# A nanobody interface on a Streptomyces GntR family regulator

The nanobody covers a patch of strands and adjoining loops on a GntR family transcriptional regulator from Streptomyces, where nonpolar side chains lie among polar and basic ones.

Target sequence: MMSLDRDAMTPLYVQLANVLRERIRNGEVPVGRRLPSQAELEEETGGTVSRRTIKSALELLADEGLVQGVQGKGVFVMALPPAGTNG

Starting nanobody sequence: EVQLVESGGGLVQPGRSLTLSCAASGFPSDSPWTGWYRQAPGKQRELVAAIAEDKLKYIDSVRGRFTISRDNAKNSIYLQMNSLRPEDTALYYCARMGYSPELGEYIIYWGQGTQVTVSS

Modelled complex:
């Protein structure tokens, strides 16, 4: 189960983006494969985050060039983070 | 059965140009995503250029030098590579999104790659 801290100074969507970025970096979700759906991420956080928070996290990763939504098919990992990127 | 076959690689001097081609077959319909990846020795495979639906994307190191295009009638994808540099040396892979019956979902498939070597 993903552990996020609602009371931390770091916003939840940044925390979620950091977790997902590390999963991409370590190969847990390989390049070319789909990330968990919003529903799956919601469940994985134990209801800690809203769909809006998940959308914001995914947008942050997309702005970094790491993922891309493909209509009707999900959000896919497109690249690995650069070495030394700290999320 | 899906198949991607790259061609057009070679050994060239810095500053020269190459055009890579990729023949695609066996994809169930026009893929919404296609791209070119490259992998240099000792490095991770990286996306170089992509067409996502109608949007073109490039990594910063090739922007302005490389151009991706596709010809859906020929089921072909191209990468025009101008002003080549030694750091562009890599095995270049054509990539295309298709459905995987084994995984029950869409994934990106890669071809075997074509070698591009930029050296004096």
């Amino acid at each position: 189960m993903m552990s996020l801290d609602r009371d931390a100074m770091t916003p939840l969507y940044v925390q979620l983006a950091n977790v997902l970025r590390e999963r991409i970096r370590n190969g847990e979700v390989p390049v070319g494969r789909r990330l968990p759906s919003q529903a799956e991420l919601e469940e994985e956080t134990g209801g800690t985050v809203s769909r809006r928070t998940i959308k914001s996290a995914l947008e942050l990763l997309a702005d970094e060039g790491l993922v891309q939504g493909v209509q009707g098919k999900g959000v896919f990992v497109m690249a690995l983070p650069p070495a030394g990127t700290n999320g | 059965e899906v198949q991607l076959v790259e061609s057009g690689g070679g050994l060239v001097q810095p500053g020269r140009s190459l055009t890579l081609s990729c023949a695609a077959s066996g994809f169930p319909s026009d893929s919404p995503w296609t791209g070119w990846y490259r992998q240099a020795p000792g490095k991770q495979r990286e996306l170089v250029a992509a067409i996502a639906e109608d949007k073109l994307k490039y990594i910063d190191s090739v922007r302005g030098r490389f151009t991706i295009s596709r010809d859906n009638a020929k089921n072909s994808i191209y990468l025009q590579m101008n002003s080549l540099r030694p750091e562009d040396t890599a095995l270049y892979y054509c990539a295309r999104m298709g459905y995987s019956p084994e995984l029950g979902e869409y994934i990106i498939y890669w071809g075997q790659g074509t070698q591009v070597t930029v050296s004096s």

All structures and binding outcomes here are computed, not measured. Numbering is sequential along each chain, following no antibody scheme. Each mutant is compared with the reference, the best design so far, and residues belong to the binder unless assigned to the target.

## The strand face and its rim

Swap in valine for Ala52 and leucine for Met97, and the nanobody ends up a stronger predicted binder. In CDR2, Val52 rests against target Gln68, which alanine only grazes, while Leu97 in CDR3 keeps methionine's contacts with target Val70 and Phe76. Improved packing may outweigh the loss of Tyr37's contact with target Val31 and Glu105's salt bridge to target Arg34. Both mutations are carried forward.

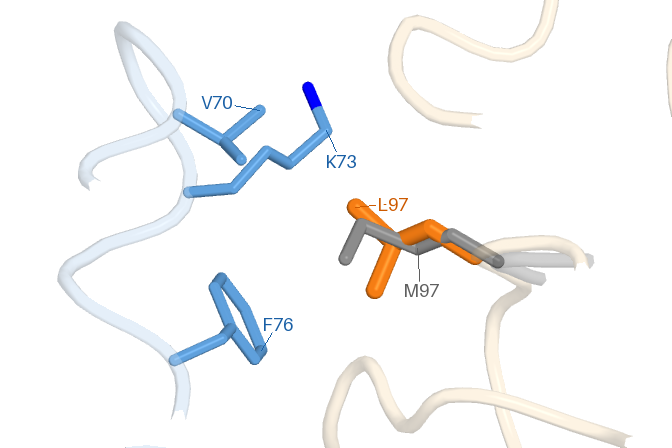
Leucine (orange) in place of Met97 (gray), with target Val70, Lys73 and Phe76 (blue). Each close-up shows one of several predicted models, with close polar atoms joined by dashes; the text follows the consensus of the predictions, so the two can differ.

Asparagine in place of Glu53, with glutamine in place of Leu103, is expected to weaken binding. Gln103 gains packing and a hydrogen bond with target Arg33, but position 53 loses its hydrogen bond to the backbone of target Gln71. The trade appears unfavorable, and the reference stands.

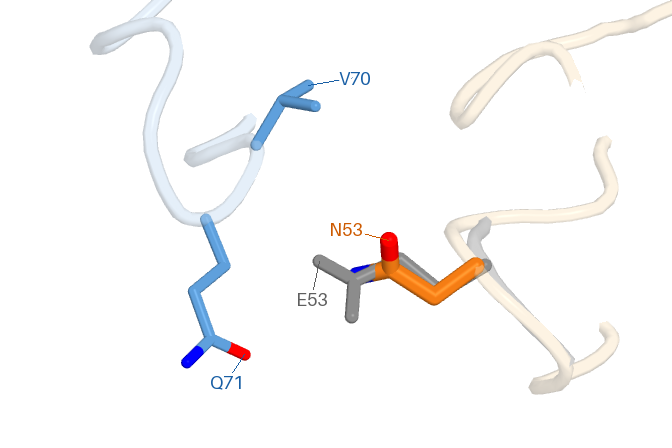
Asparagine in place of Glu53, with target Val70 and Gln71.

The binder with valine in place of Pro32 and asparagine in place of Lys57 is predicted to outbind the reference. Val32 in CDR1 meets target Val70 as proline does, and Asn57 gives up lysine's hydrogen bond to target Gln68. These contacts do not explain the gain. This mutant becomes the reference.

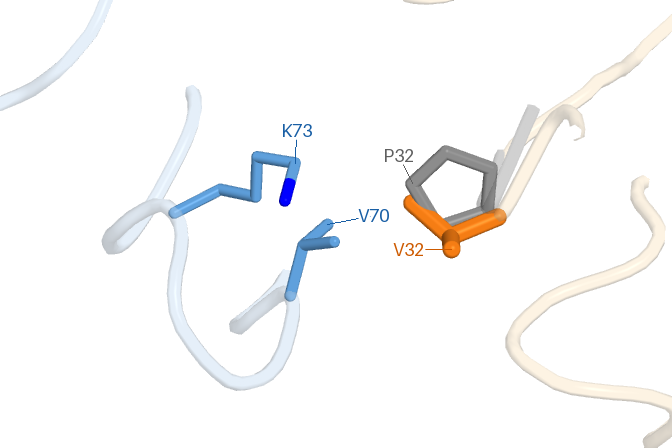
Valine in place of Pro32, with target Val70 and Lys73.

## CDR3 and the target loop

With tyrosine in place of Ile107 and leucine in place of Ile108, predicted affinity decreases sharply. In the reference, Ile107 lies against target Arg33, while Ile108 pairs backbone to backbone with target Gly32 and touches target Met78. The mutant cannot be placed reliably, so its own contacts are unknown.

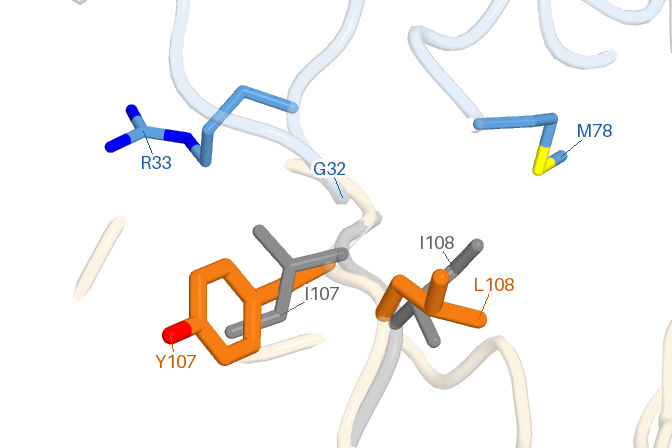
Tyrosine and leucine in place of Ile107 and Ile108, with target Gly32, Arg33 and Met78.

With tryptophan in place of Leu97, glutamine in place of Tyr106 and serine in place of Ile107, the modelled binder falls far below the reference. Positions 97 and 106 abandon target Lys73 and Phe76, with Trp97 bonding instead to the backbone of target Gly32, and Ser107 scarcely reaches target Arg33. Ile108 loses its backbone pairing. New contacts from Trp33, Tyr37 and Gln44 apparently cannot compensate.

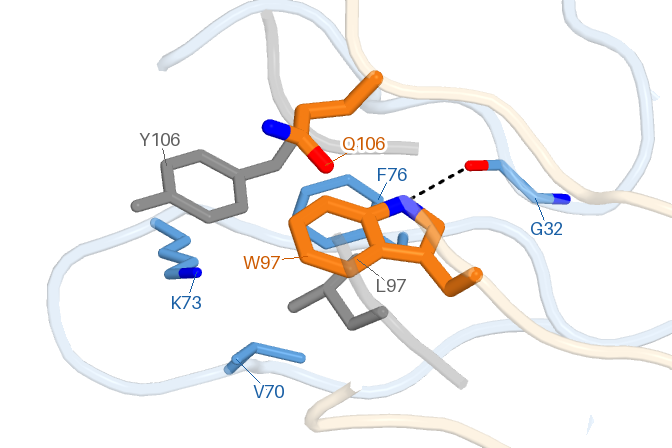
Tryptophan and glutamine in place of Leu97 and Tyr106, with target Gly32, Val70, Lys73 and Phe76.

## CDR1 and CDR2 over the strands

Computed binding moves upward with proline in place of Val32, leucine in place of Trp33 and alanine in place of Val52. Pro32 reaches target Lys73 as well as Val70. Leu33 keeps tryptophan's contacts with target Val70 and Met78 and adds target Gln68, which Ala52 still meets. Smaller side chains may fit better here, though their contributions are inseparable. All three enter the reference.

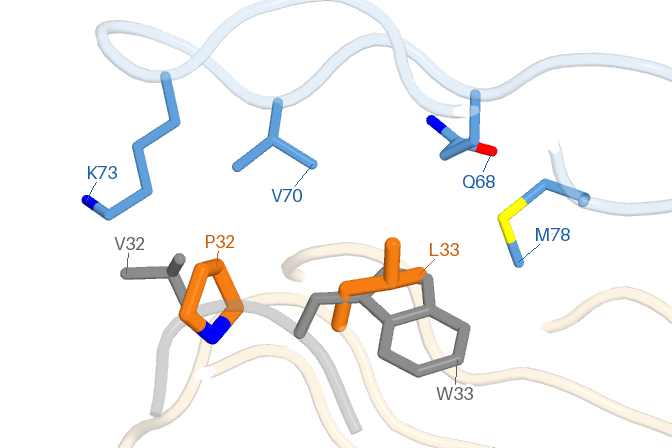
Proline and leucine in place of Val32 and Trp33, with target Gln68, Val70, Lys73 and Met78.

Swap in valine for Ala52 and glycine for Glu53, and the result is a weaker predicted binder. Val52 still meets target Gln68, but Gly53 loses the hydrogen bond to target Gln71. Pro32 and Leu33 also leave target Lys73 and Gln68, respectively, suggesting that the effect spreads to CDR1.

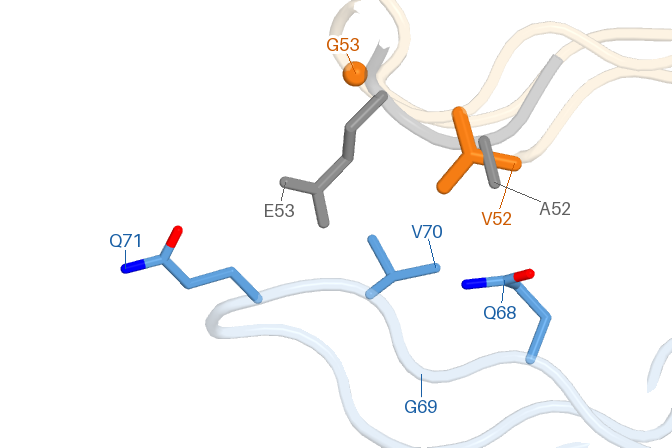
Valine and glycine in place of Ala52 and Glu53, with target Gln68 through Gln71.

## The nonpolar center and its borders

Aspartate in place of Leu33, glutamine in place of Leu97 and valine in place of Glu105 are expected to weaken binding greatly. No dependable complex emerges. Polar groups replace both leucines covering target Val70, and valine cannot keep the salt bridge to target Arg33. Either change could be costly.

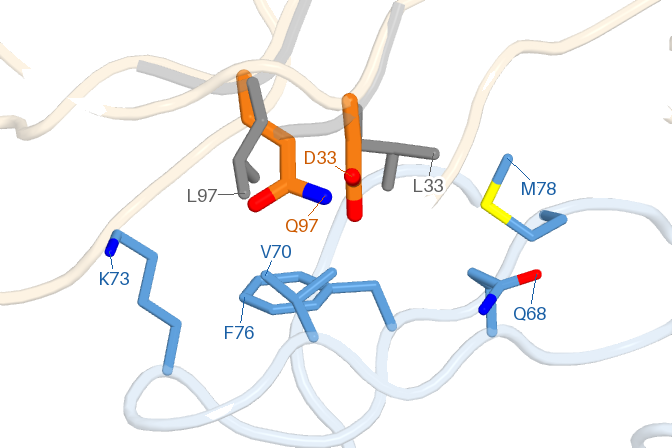
Aspartate and glutamine in place of Leu33 and Leu97, overlaid on the reference pose, with target Val70, Phe76 and Met78.

The binder with methionine in place of Leu97, phenylalanine in place of Ile107 and leucine in place of Ile108 is predicted to underperform the reference by a wide margin. Met97 and Phe107 retain their predecessors' partners, and Leu108 keeps the backbone pairing but loses target Met78. So modest a change leaves the large drop unexplained.

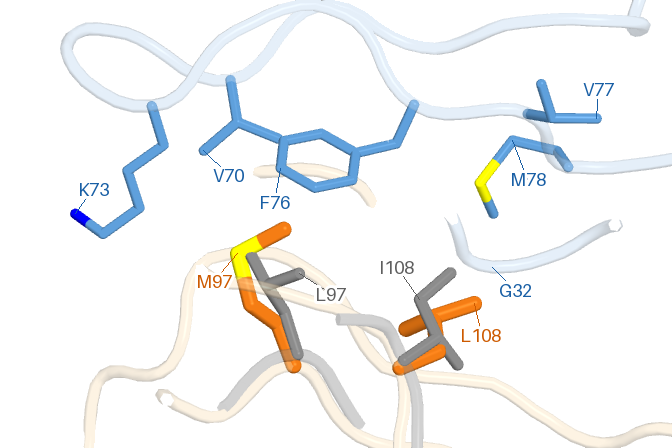
Methionine and leucine in place of Leu97 and Ile108, with target Gly32, Val70, Phe76 and Met78.

With lysine in place of Ala52 and asparagine in place of Ile107, computed affinity decreases steeply. The reference uses these nonpolar residues against target Gln68 and Arg33. Charged or polar replacements may be harder to bury, but the mutant's placement is too uncertain to tell.

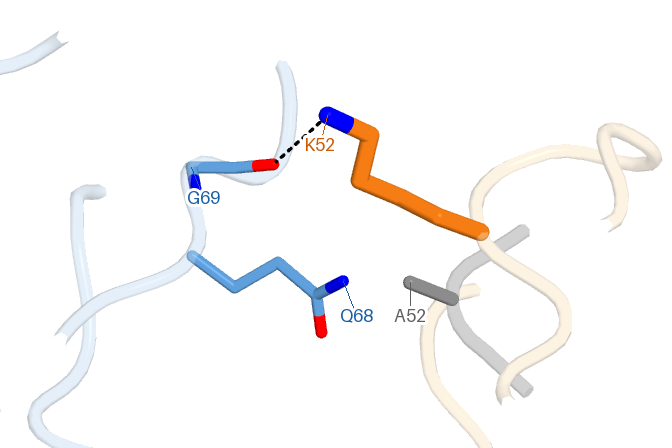
Lysine in place of Ala52, with target Gln68 and Gly69.

With methionine in place of Leu33 and glutamate in place of Tyr106, the modelled binder greatly underperforms the reference. Met33 keeps leucine's partners. Glu106 forms a salt bridge with target Lys73 but leaves target Phe76, and Leu47 loses target Met78. A charge pair seems a poor substitute for aromatic packing.

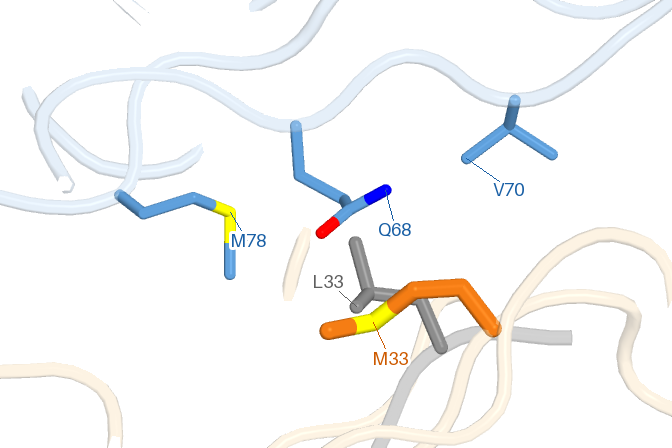
Methionine in place of Leu33, with target Gln68, Val70 and Met78.

Predicted binding moves downward with isoleucine in place of Leu97 and leucine in place of Ile107. Ile97 adds target Lys73 to its partners, and Leu107 still lies against target Arg33. Side-chain branching may matter, but the contacts do not explain the decline.

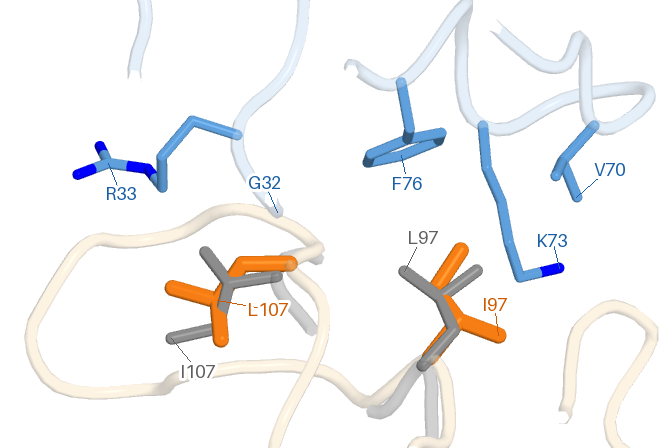
Isoleucine and leucine in place of Leu97 and Ile107, with target Arg33, Val70, Lys73 and Phe76.

Swap in tryptophan for Pro32 and threonine for Glu53, and the nanobody is predicted to bind much like the reference, which is retained. Neither new residue holds a steady contact. Proline's packing against target Val70 and Lys73, and glutamate's bond to target Gln71, thus appear dispensable in this combination.

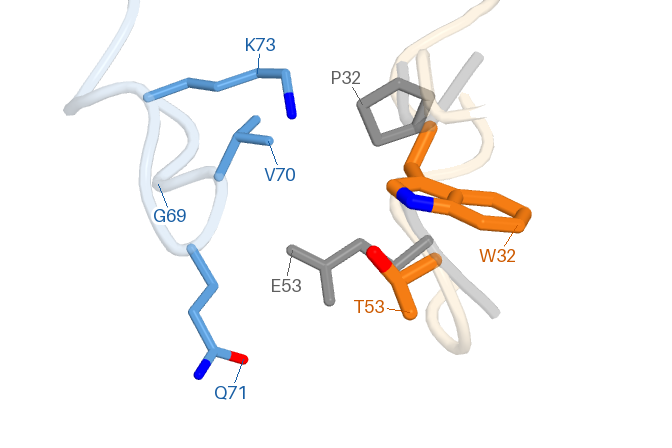
Tryptophan and threonine in place of Pro32 and Glu53, with target Val70, Gln71 and Lys73.

Isoleucine in place of Leu33 and leucine in place of Ile108 are expected to leave binding about unchanged. Ile33 adds target Phe76, while Leu108 keeps its backbone pairing but loses target Met78. Pro32, Leu47 and Leu97 also shed some packing. Gains and losses may balance, and the reference stays.

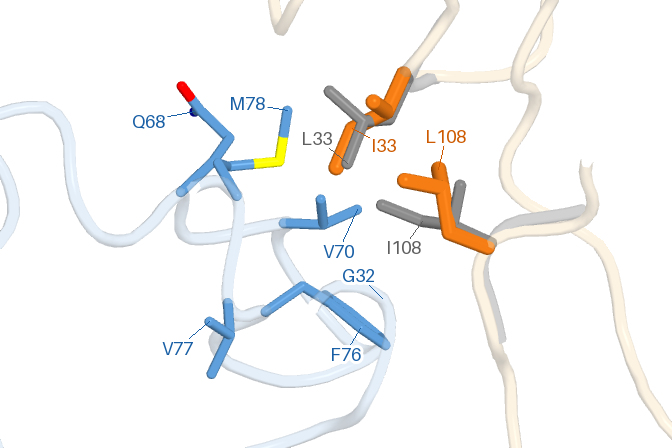
Isoleucine and leucine in place of Leu33 and Ile108, with target Gly32, Val70, Phe76 and Met78.

The binder with valine in place of Ala52, proline in place of Leu103 and glutamate in place of Ile108 is predicted to fall far short of the reference. No reliable arrangement is found. Glutamate would bring charge to where isoleucine meets target Gly32 and Met78, and proline could distort CDR3, although Leu103 itself only brushes target Arg33.

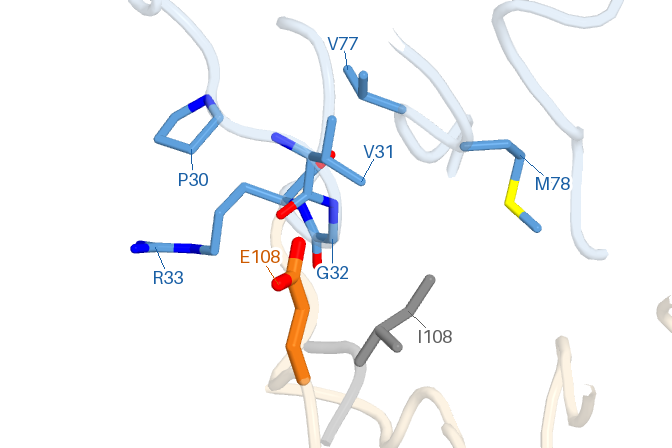
Glutamate in place of Ile108, overlaid on the reference pose, with target Gly32, Arg33 and Met78.

With glycine in place of Leu33 and asparagine in place of Tyr106, predicted affinity decreases greatly. The complex is poorly defined, plausibly because glycine offers no side chain to target Gln68, Val70 and Met78, and asparagine no ring to target Lys73 and Phe76.

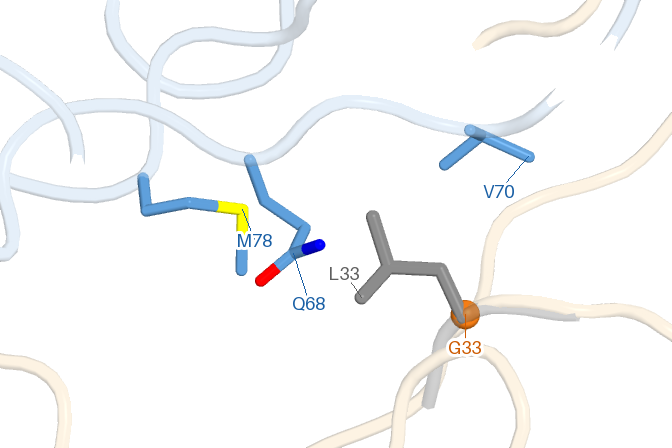
Glycine in place of Leu33, overlaid on the reference pose, with target Gln68, Val70 and Met78.

With isoleucine in place of Leu97, tyrosine in place of Leu103 and arginine in place of Ile108, the modelled binder performs far below the reference. Its position is uncertain. A long, charged arginine may fit poorly beside target Gly32 and Met78, though the other mutations could contribute.

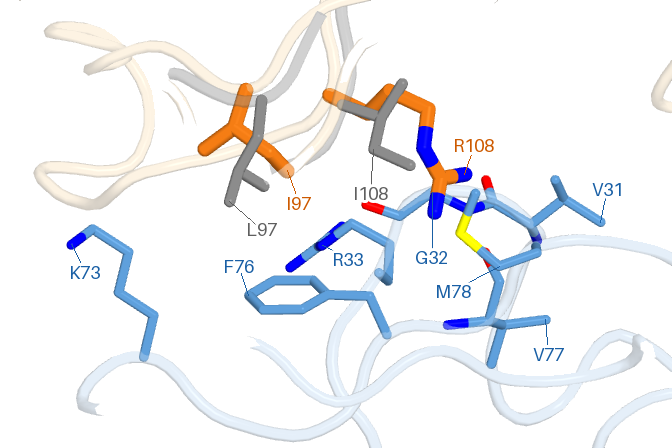
Isoleucine and arginine in place of Leu97 and Ile108, overlaid on the reference pose, with target Gly32, Phe76 and Met78.

Computed binding moves sharply downward with valine in place of Tyr106 and leucine in place of Ile107. Val106 retains target Phe76 but loses target Lys73, while Leu107 stays against target Arg33. Valine may be too short to span the surface that tyrosine covers.

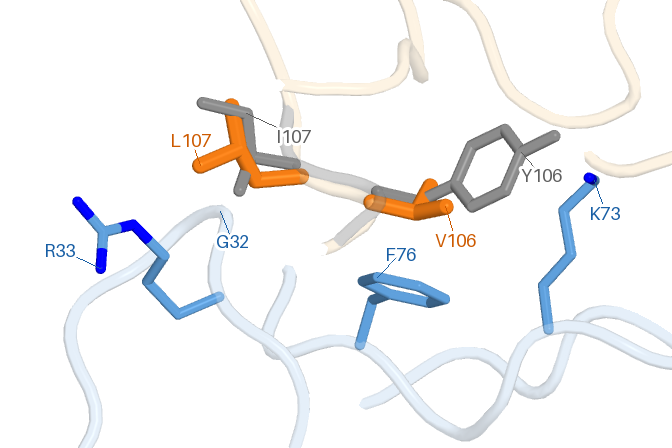
Valine and leucine in place of Tyr106 and Ile107, with target Arg33, Lys73 and Phe76.

Swap in glutamate for Pro32, tryptophan for Ala52 and aspartate for Glu53, and predicted binding ends up about level with the reference. Glu32 and Asp53 make no lasting contact. Perhaps in compensation, Trp52 extends from target Gln68 to target Val70 and bonds to the backbone of target Gly69, while Asp30 gains a salt bridge with target Lys73. The mutations are not kept.

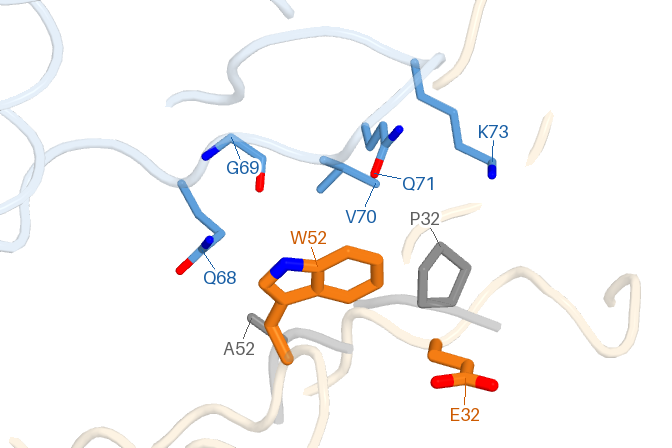
Glutamate and tryptophan in place of Pro32 and Ala52, with target Gln68, Gly69, Val70 and Lys73.

## The whole interface

The best design has leucine in place of Trp33, asparagine in place of Lys57 and leucine in place of Met97. It is predicted to bind far better than the start, with moderate confidence in its interface.

Final sequence: EVQLVESGGGLVQPGRSLTLSCAASGFPSDSPLTGWYRQAPGKQRELVAAIAEDKLNYIDSVRGRFTISRDNAKNSIYLQMNSLRPEDTALYYCARLGYSPELGEYIIYWGQGTQVTVSS

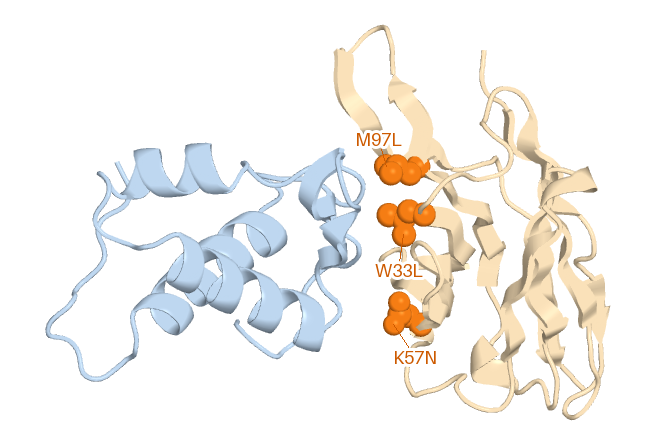
The final complex, with the target pale blue, the binder pale orange and side chains that differ from the start as orange spheres.

The predictions favor medium-sized nonpolar residues over target Val70, Phe76 and Met78: leucine or isoleucine at binder position 33, and leucine at 97. They favor Tyr106 across target Lys73 and Phe76, Ile107 against target Arg33, and isoleucine, or possibly leucine, at 108, paired with the backbone of target Gly32. Glu105 adds a salt bridge to target Arg33, and framework residues Tyr37, Leu47 and Trp110 together cover target Val31 and Met78. Binder positions 32, 52 and 53 accept more variety, depending on the combination.

Because every mutant combines mutations, these preferences are inferences. The predictions disfavor charge at binder position 33 or 108, glycine at 33, and polar or bulky residues at 97. Every mutant replacing Tyr106 or Ile107 fares worse in the models, even when it gains a hydrogen bond or salt bridge.